Sequence changes in a minibinder against Imm1

A cysteine, set in a strand near a histidine, was the most distinctive residue of a loop-rich site on the target, the Streptomyces immunity protein Imm1. The binder was a helical protein of 63 residues. Every structure and every effect on binding described here came from computation, with no experiment behind it.

Target sequence: MSRDDDAPGRPWFEVEDPEEYGEEPWDFDEAELAFLAALRARAAAWRVPWAPSQVGRPEDDSSLLVHVCRLDEERRLLLGEWAVHFHGTHARAGKVRDQLFNLDESPERGFFQASGTVEELAERCADWFESVLSRPLDAPWTRPR

Starting binder sequence: GENMSFSDKKRMKLIRRILKSAKLEDLEEVFDHLWEKAEGNEVVQEELAEAYKEILEEKEKKQ

Predicted structure:
């Protein structure tokens, strides 16, 4: 198990269990489930190193929250956290700036938002995640497209 | 307070996952980085210190 943390087939975007927080299970709607399924299908083919990820809702229950941490492979130091807040016909993606999973909204640090269909948003967010996970440690930040 | 908020609980689950993935030799440095990122949130910092002790013990037992 030790060196398999980034093996192919590790699950991405597992849903949290809200009962751990004393809450009822979330009731995701059809658009949210479709968005998540599309992200997972794209991630299954990624060749980037696996990183801890989780899916749920923020405390105010306002979105589908998809969160990823990138760790230094050698030391497992937290290099950054990135997340998507999906709102059905709109999505916001960016670097996490605080303990509440709010986003840094500076485009030069990766912030991205768009409106569209579930499929359009899932593809754009998947491209964005792959970009943030593929960035070399020593490279300058590359703005998502 | 006596209970963590939802956001604190979500944060701590991620924190434990990160700590468990680290090698024993790097664990203190990983802890220090997470401690700095939790600055200003005393509830999370206290839970982080407790998680660190538990996970350190677990890793030392596996040596």
């Amino acid at each position: 198990m030790s060196r398999d943390d980034d093996a192919p087939g590790r699950p991405w975007f597992e849903v949290e269990d809200p009962e751990e927080y004393g809450e009822e299970p979330w009731d995701f709607d059809e658009a949210e489930l479709a968005f998540l399924a599309a992200l997972r299908a794209r991630a299954a083919a990624w060749r980037v190193p696996w990183a801890p990820s989780q899916v749920g809702r923020p405390e105010d229950d306002s979105s589908l929250l998809v969160h990823v941490c990138r760790l230094d492979e050698e030391r497992r130091l937290l290099l950054g956290e990135w997340a998507v807040h999906f709102h059905g016909t709109h999505a916001r993606a960016g670097k996490v700036r605080d303990q509440l999973f709010n986003l840094d909204e500076s485009p030069e640090r990766g912030f991205f938002q768009a409106s569209g269909t579930v499929e359009e948003l899932a593809e754009r967010c998947a491209d964005w995640f792959e970009s943030v996970l593929s960035r070399p440690l020593d490279a300058p930040w590359t703005r998502p497209r | 307070g006596e209970n963590m908020s939802f956001s604190d609980k979500k944060r701590m689950k991620l924190i434990r996952r990160i700590l468990k993935s680290a090698k024993l030799e790097d664990l203190e440095e990983v802890f220090d980085h997470l401690w700095e990122k939790a600055e200003g949130n005393e509830v999370v910092q206290e839970e982080l210190a407790e998680a660190y002790k538990e996970i350190l013990e677990e890793k030392e037992k596996k040596q």

Each design was made from, and compared with, the best one so far, called the reference. Mutations always belonged to the binder.

1. F6L, placed in helix 1 of the starting binder, appeared unfavorable to predicted binding. Leucine kept the position hydrophobic but removed its aromatic ring. Neither version could be placed reliably on the target, so no contact could account for the difference.

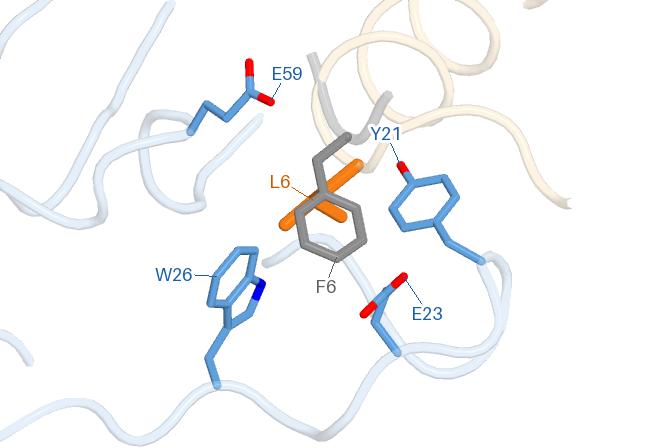
F6L near target Y21, E23, W26 and E59, with the old side chain gray, the new one orange and target residues blue. These views use one predicted model apiece and draw its polar contacts as dashes; the description keeps to bonds found in a majority of the models.

2. With K9E, predicted affinity for the target worsened. The mutation reversed a charge on helix 1, which may have been unwelcome against an acidic target, although the binding geometry was too uncertain to tell.

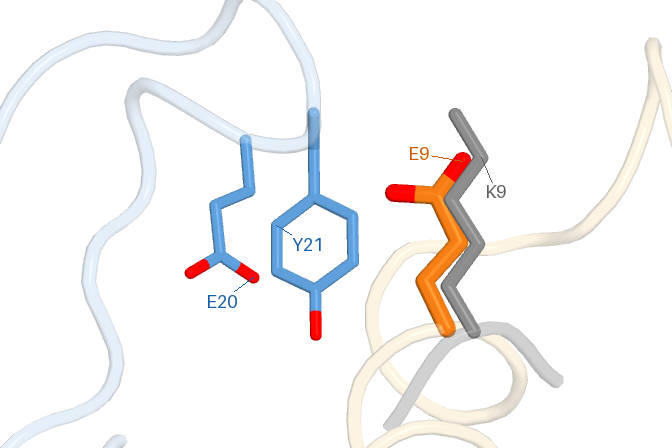
K9E shown with target E20 and Y21.

3. Given L14Q and H33V together, binding was expected to diminish. Helix 1 exchanged a hydrophobic side chain for a polar one, and helix 2 received a β-branched residue. With no dependable model of the complex, neither could be singled out.

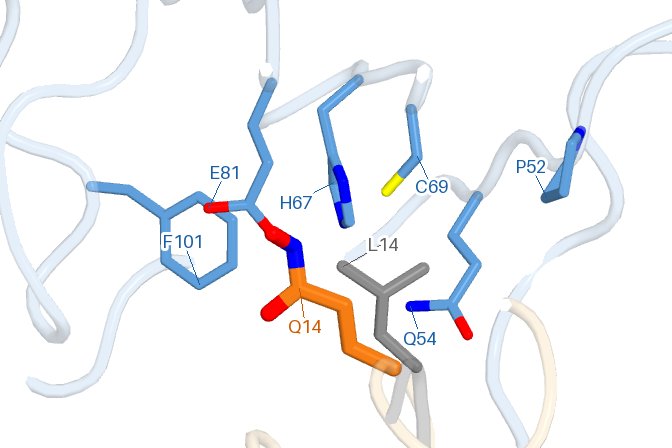
L14Q among target P52, Q54, H67, C69, E81 and F101.

4. The R17P design was predicted to bind less avidly than the reference. Its placement was unresolved, but proline lacks the amide hydrogen used in helical hydrogen bonding and may have disturbed helix 1.

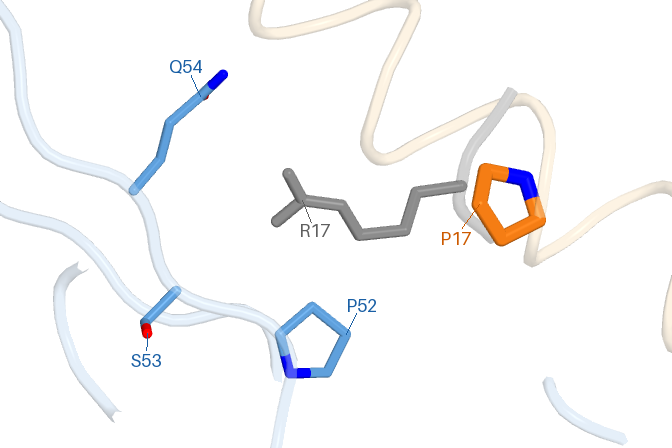
R17P beside target P52, S53 and Q54.

5. Introducing F6Q lowered computed binding. A polar and an aliphatic replacement had now both fared worse than phenylalanine, suggesting that the ring was useful, though there were no trustworthy contacts to show why.

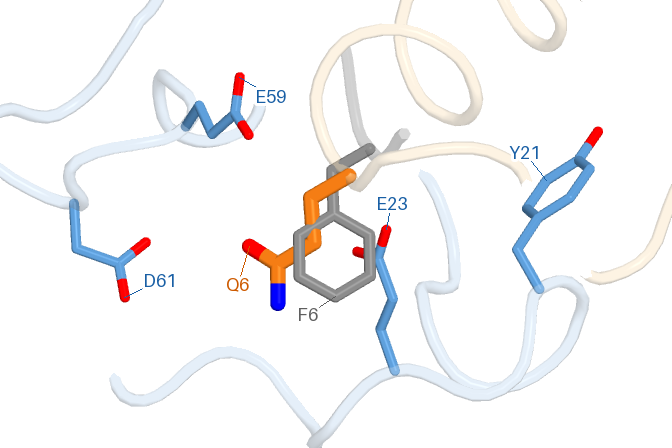
F6Q with target Y21, E23, E59 and D61.

6. Against the reference, N41E was predicted to make a poorer binder. It added negative charge to a binder loop. Repulsion from the acidic target was again conceivable, but the docking remained unsettled.

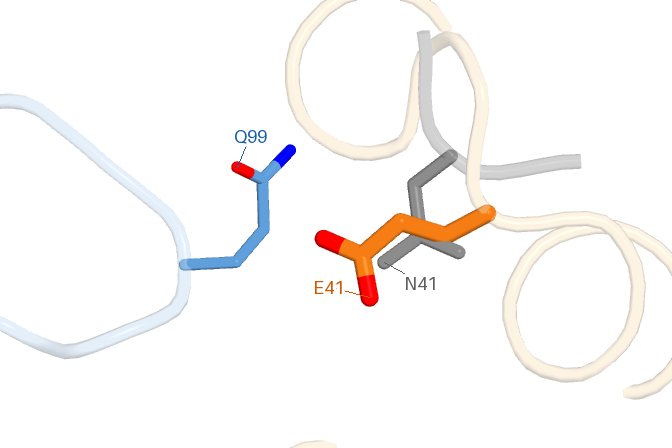
N41E shown with target Q99.

7. In the model, I18P seemed to work against binding. As at position 17, a proline could have distorted helix 1, though neither complex was defined well enough to confirm this. The starting binder remained the reference.

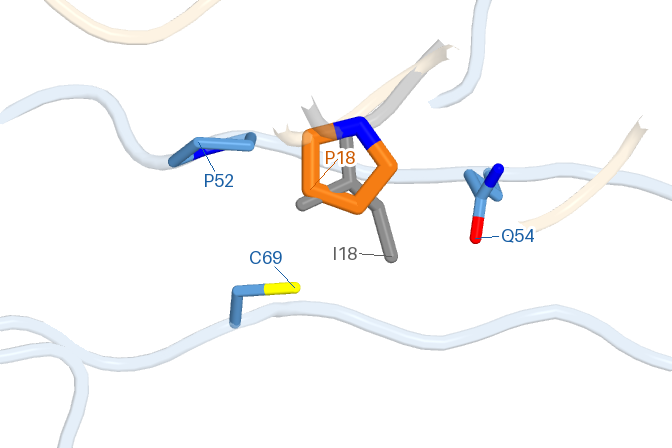
I18P near target P52, Q54 and C69, with the old binder laid onto the new pose.

8. With L14M and S21L, predicted affinity improved greatly. Where the reference had no clear placement, helix 1 now lay along the target. Binder M14 nestled against target P52, S53, Q54, H67 and C69, while binder L21 rested on target W50 and P52. Flexible methionine plausibly fitted the uneven strand surface, and leucine offered the rings more nonpolar area than serine could. The credit could not be divided between them, and both were carried forward.

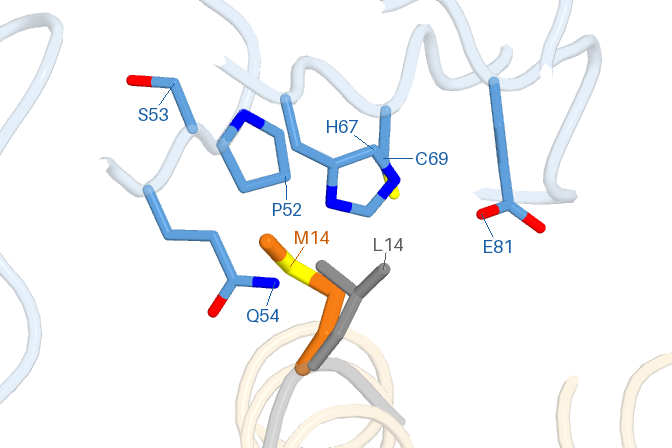
L14M among target P52, S53, Q54, H67, C69 and E81.

9. Given R17K, the model expected improved binding. On helix 1, arginine had leaned against target W50 and P52, whereas lysine hydrogen-bonded to the backbone of target S53. The backbone of binder K10 also gained a hydrogen bond to target Q54, and binder E29 met target R75. The smaller charged group may have let the helix settle more closely. K17 joined the reference.

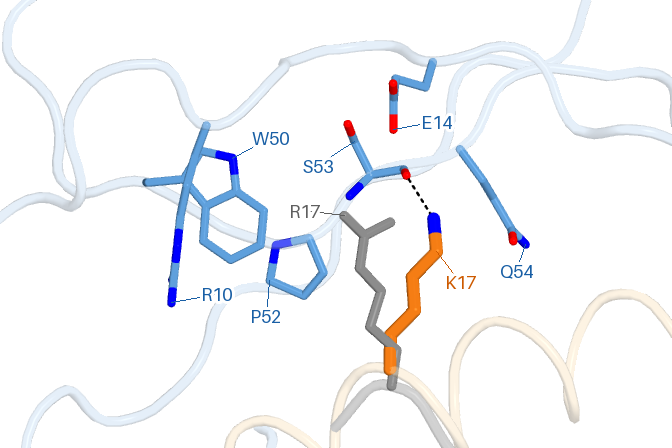
R17K with target R10, E14, W50, P52, S53 and Q54.

10. The design carrying D26L and N41A was expected to bind less avidly than the reference. On helix 2, D26 had lain against target R75, but L26 only grazed target E74. In the binder loop, alanine kept just a trace of the contact between N41 and target Q99. Among other shifts, binder R11 lost its salt bridge to target E81 and its contact with target F101. Either mutation could have been responsible, and neither was kept.

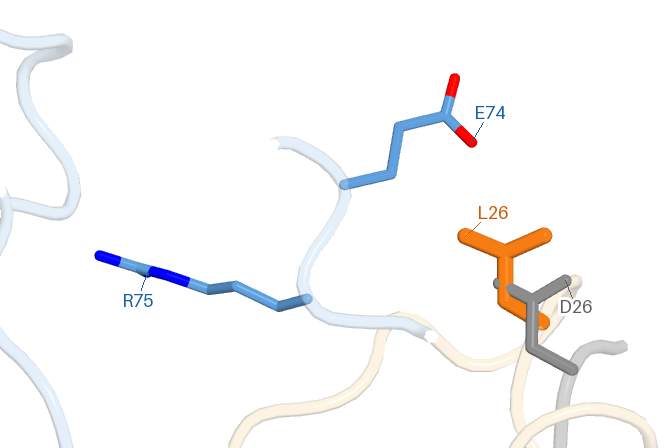
D26L beside target E74 and R75.

11. Introducing D26T alone sharply lowered predicted binding. Threonine found no lasting partner in place of target R75, and binder E29 drew away from target R75 and L77. Both replacements of D26 had removed a negative charge beside that arginine, so the acid probably helped hold helix 2 in place. The contacts did not clearly explain why this design suffered more than the preceding one.

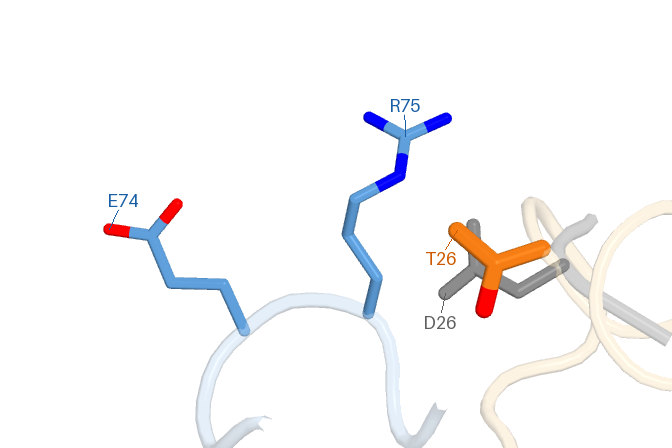
D26T beside target E74 and R75.

12. Against the reference, K9R with H33Y was predicted to make a far poorer binder. On helix 1, R9 still touched target Y21 and hydrogen-bonded to its backbone, but lacked lysine's salt bridge to target E23. On helix 2, Y33 kept contact with target L78 and reached target W141, while giving up target L77 and the hydrogen bond to the L78 backbone. Binder K10 also lost hydrogen bonds to target Q54 and R57. The polar losses may have outweighed the new packing, but neither mutation could be blamed alone.

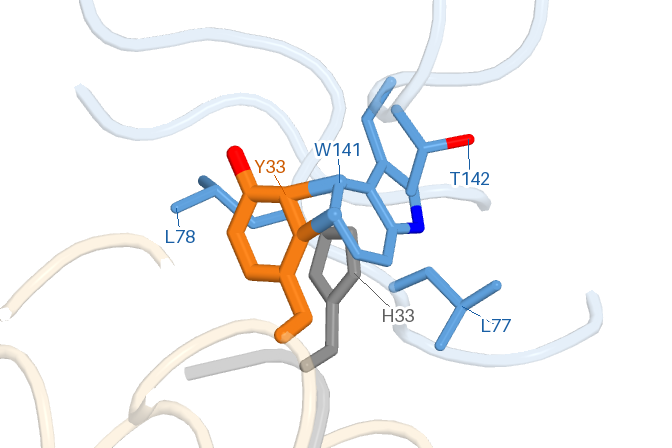
H33Y with target L77, L78, W141 and T142.

13. Placed in the reference, L21R appeared strongly unfavorable to modelled binding. This helix 1 leucine had touched target W50, P52 and R76. Arginine lost P52 and brought its positive charge close to target R10 and R76, making repulsion a likely cause. Although the target was acidic overall, this patch had basic edges.

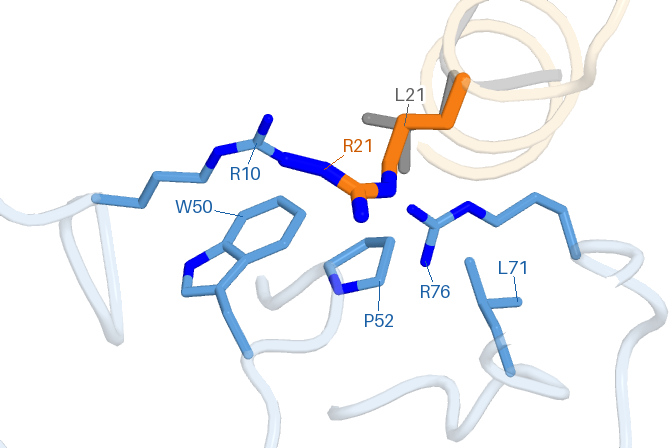
L21R among target R10, W50, P52, L71 and R76.

14. With H33N, computed affinity improved. Like histidine, the asparagine on helix 2 lay against target L77 and hydrogen-bonded to the backbone of target L78, though it no longer packed against L78. A smaller polar side chain may have made that bond more comfortably, but no new contact explained the gain. N33 was carried forward.

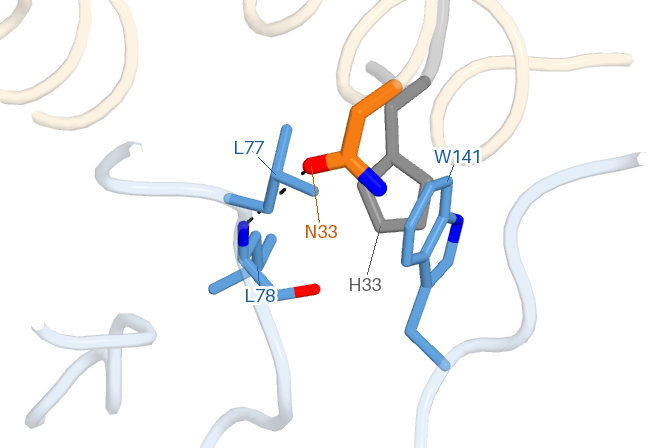
H33N with target L77, L78 and W141.

15. Given K10L, binding was expected to improve. The helix 1 lysine had touched target F101 and formed a salt bridge with target E16. Leucine gave up E16, kept F101 and the hydrogen bond from its own backbone to target Q54, and settled against target Q54, G56, R57 and P58. As neighboring contacts shifted, binder S7 gained a backbone-to-backbone hydrogen bond with target P58, and binder K13 paired with target E23. Broader packing apparently repaid the lost salt bridge, and L10 entered the reference.

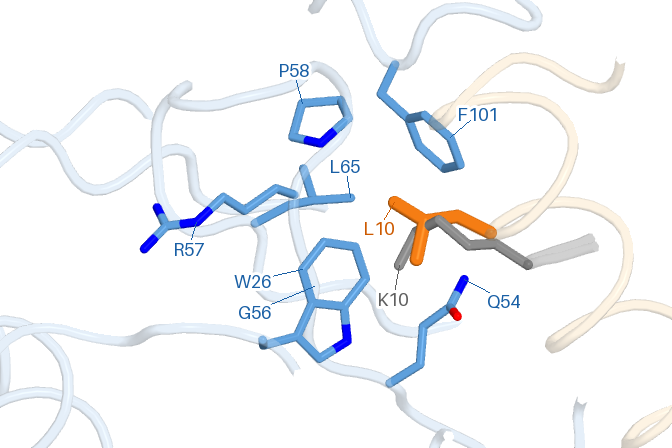
K10L among target W26, Q54, G56, R57, P58, L65 and F101.

16. The L21I design was predicted to bind about as well as the reference. Isoleucine preserved leucine's contacts with target W50 and P52 and also touched target R76. Set beside the arginine result, this suggested that nonpolar character mattered more here than exact branching. The reference kept L21.

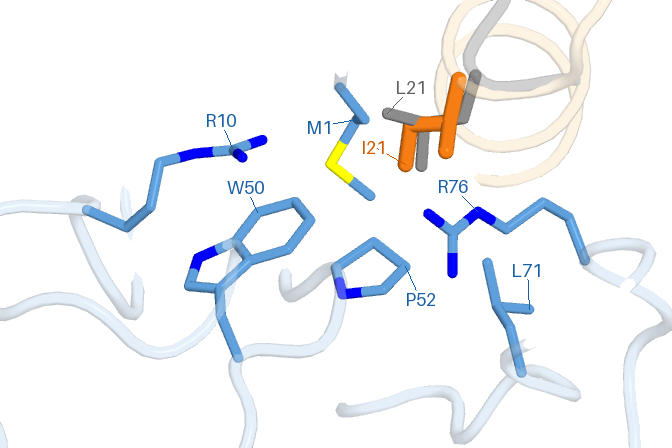
L21I among target R10, W50, P52, L71 and R76.

17. Introducing L10P lowered modelled binding. Proline retained the backbone hydrogen bond to target Q54 and the contact with target F101, but lost leucine's packing against target Q54, G56, R57 and P58. Binder S7 also lost its backbone bond to target P58. The compact ring probably covered too little surface and may have strained helix 1.

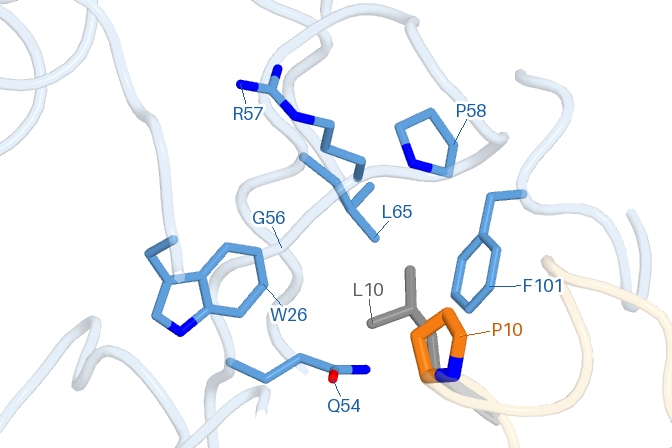
L10P among target W26, Q54, G56, R57, P58, L65 and F101.

18. Against the reference, K13H was predicted to leave binding essentially unchanged. On helix 1, lysine had lain against target Y21 and formed a salt bridge with target E23, while histidine met target E16 and Q54 instead. One set of contacts seemingly made up for the other, and K13 stayed.

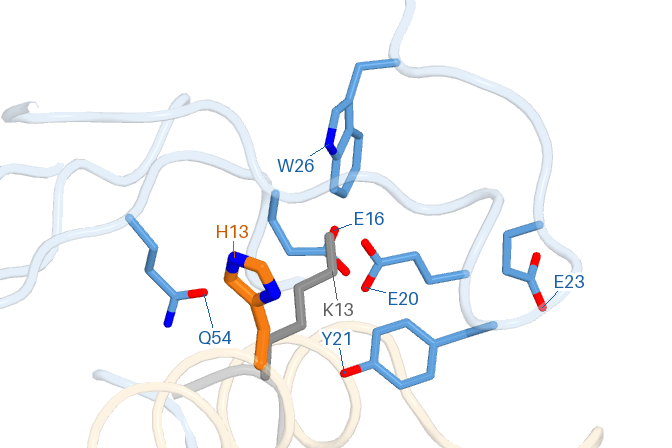
K13H with target E16, E20, Y21, E23, W26 and Q54.

19. M14F seemed highly unfavorable to predicted binding. Phenylalanine kept methionine's contacts with target P52, Q54, H67 and C69, but exchanged target S53 for E81. Further along helix 1, binder F6 moved from target P58, E59 and D60 to target Y21 and E23. The rigid ring may have fitted only by displacing the helix, and the mutation was not kept.

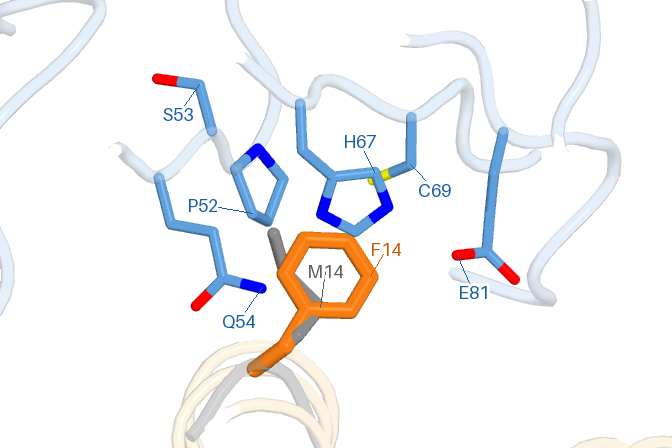
M14F among target P52, S53, Q54, H67, C69 and E81.

The best overall was design 15, which carried K10L, L14M, R17K, S21L and H33N. It was predicted to bind far better than the starting binder, through a confidently modelled interface.

Final binder sequence: GENMSFSDKLRMKMIRKILKLAKLEDLEEVFDNLWEKAEGNEVVQEELAEAYKEILEEKEKKQ

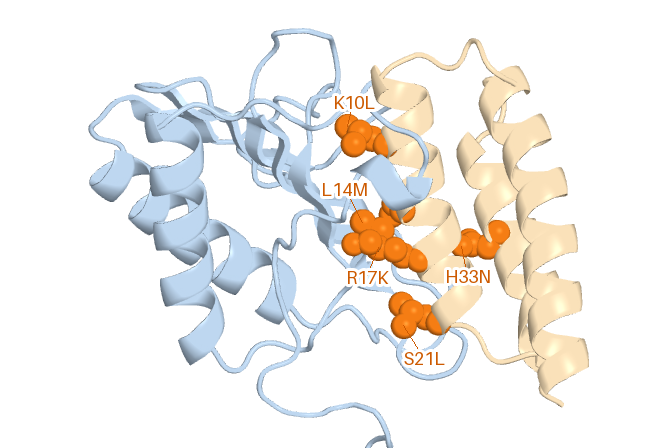
The whole final complex, with the target pale blue, the binder pale orange and side chains that differ from the start as orange spheres.

The predictions favored a binder whose first helix presented a nonpolar stripe: leucine at position 10 against target F101 and the stretch from G56 to P58, flexible methionine at 14 over target H67 and C69, isoleucine at 18 beside target C69 and L71, and leucine or isoleucine at 21 on target W50 and P52. Basic residues flanked this stripe, with binder R11 paired to target E81 and binder K17 reaching target E16 and the S53 backbone. Binder position 13 accepted either lysine or histidine.

On the second helix, the predictions favored aspartate at 26, which joined binder E29 beside target R75, and a small hydrogen-bonding side chain at 33 for the backbone of target L78. They disfavored proline within helix 1, a bulky aromatic ring at binder position 14, positive charge at 21 and loss of the acid at 26. More tentatively, since those comparisons lacked a reliable structure, they favored keeping binder F6 and avoiding glutamate at binder positions 9 and 41.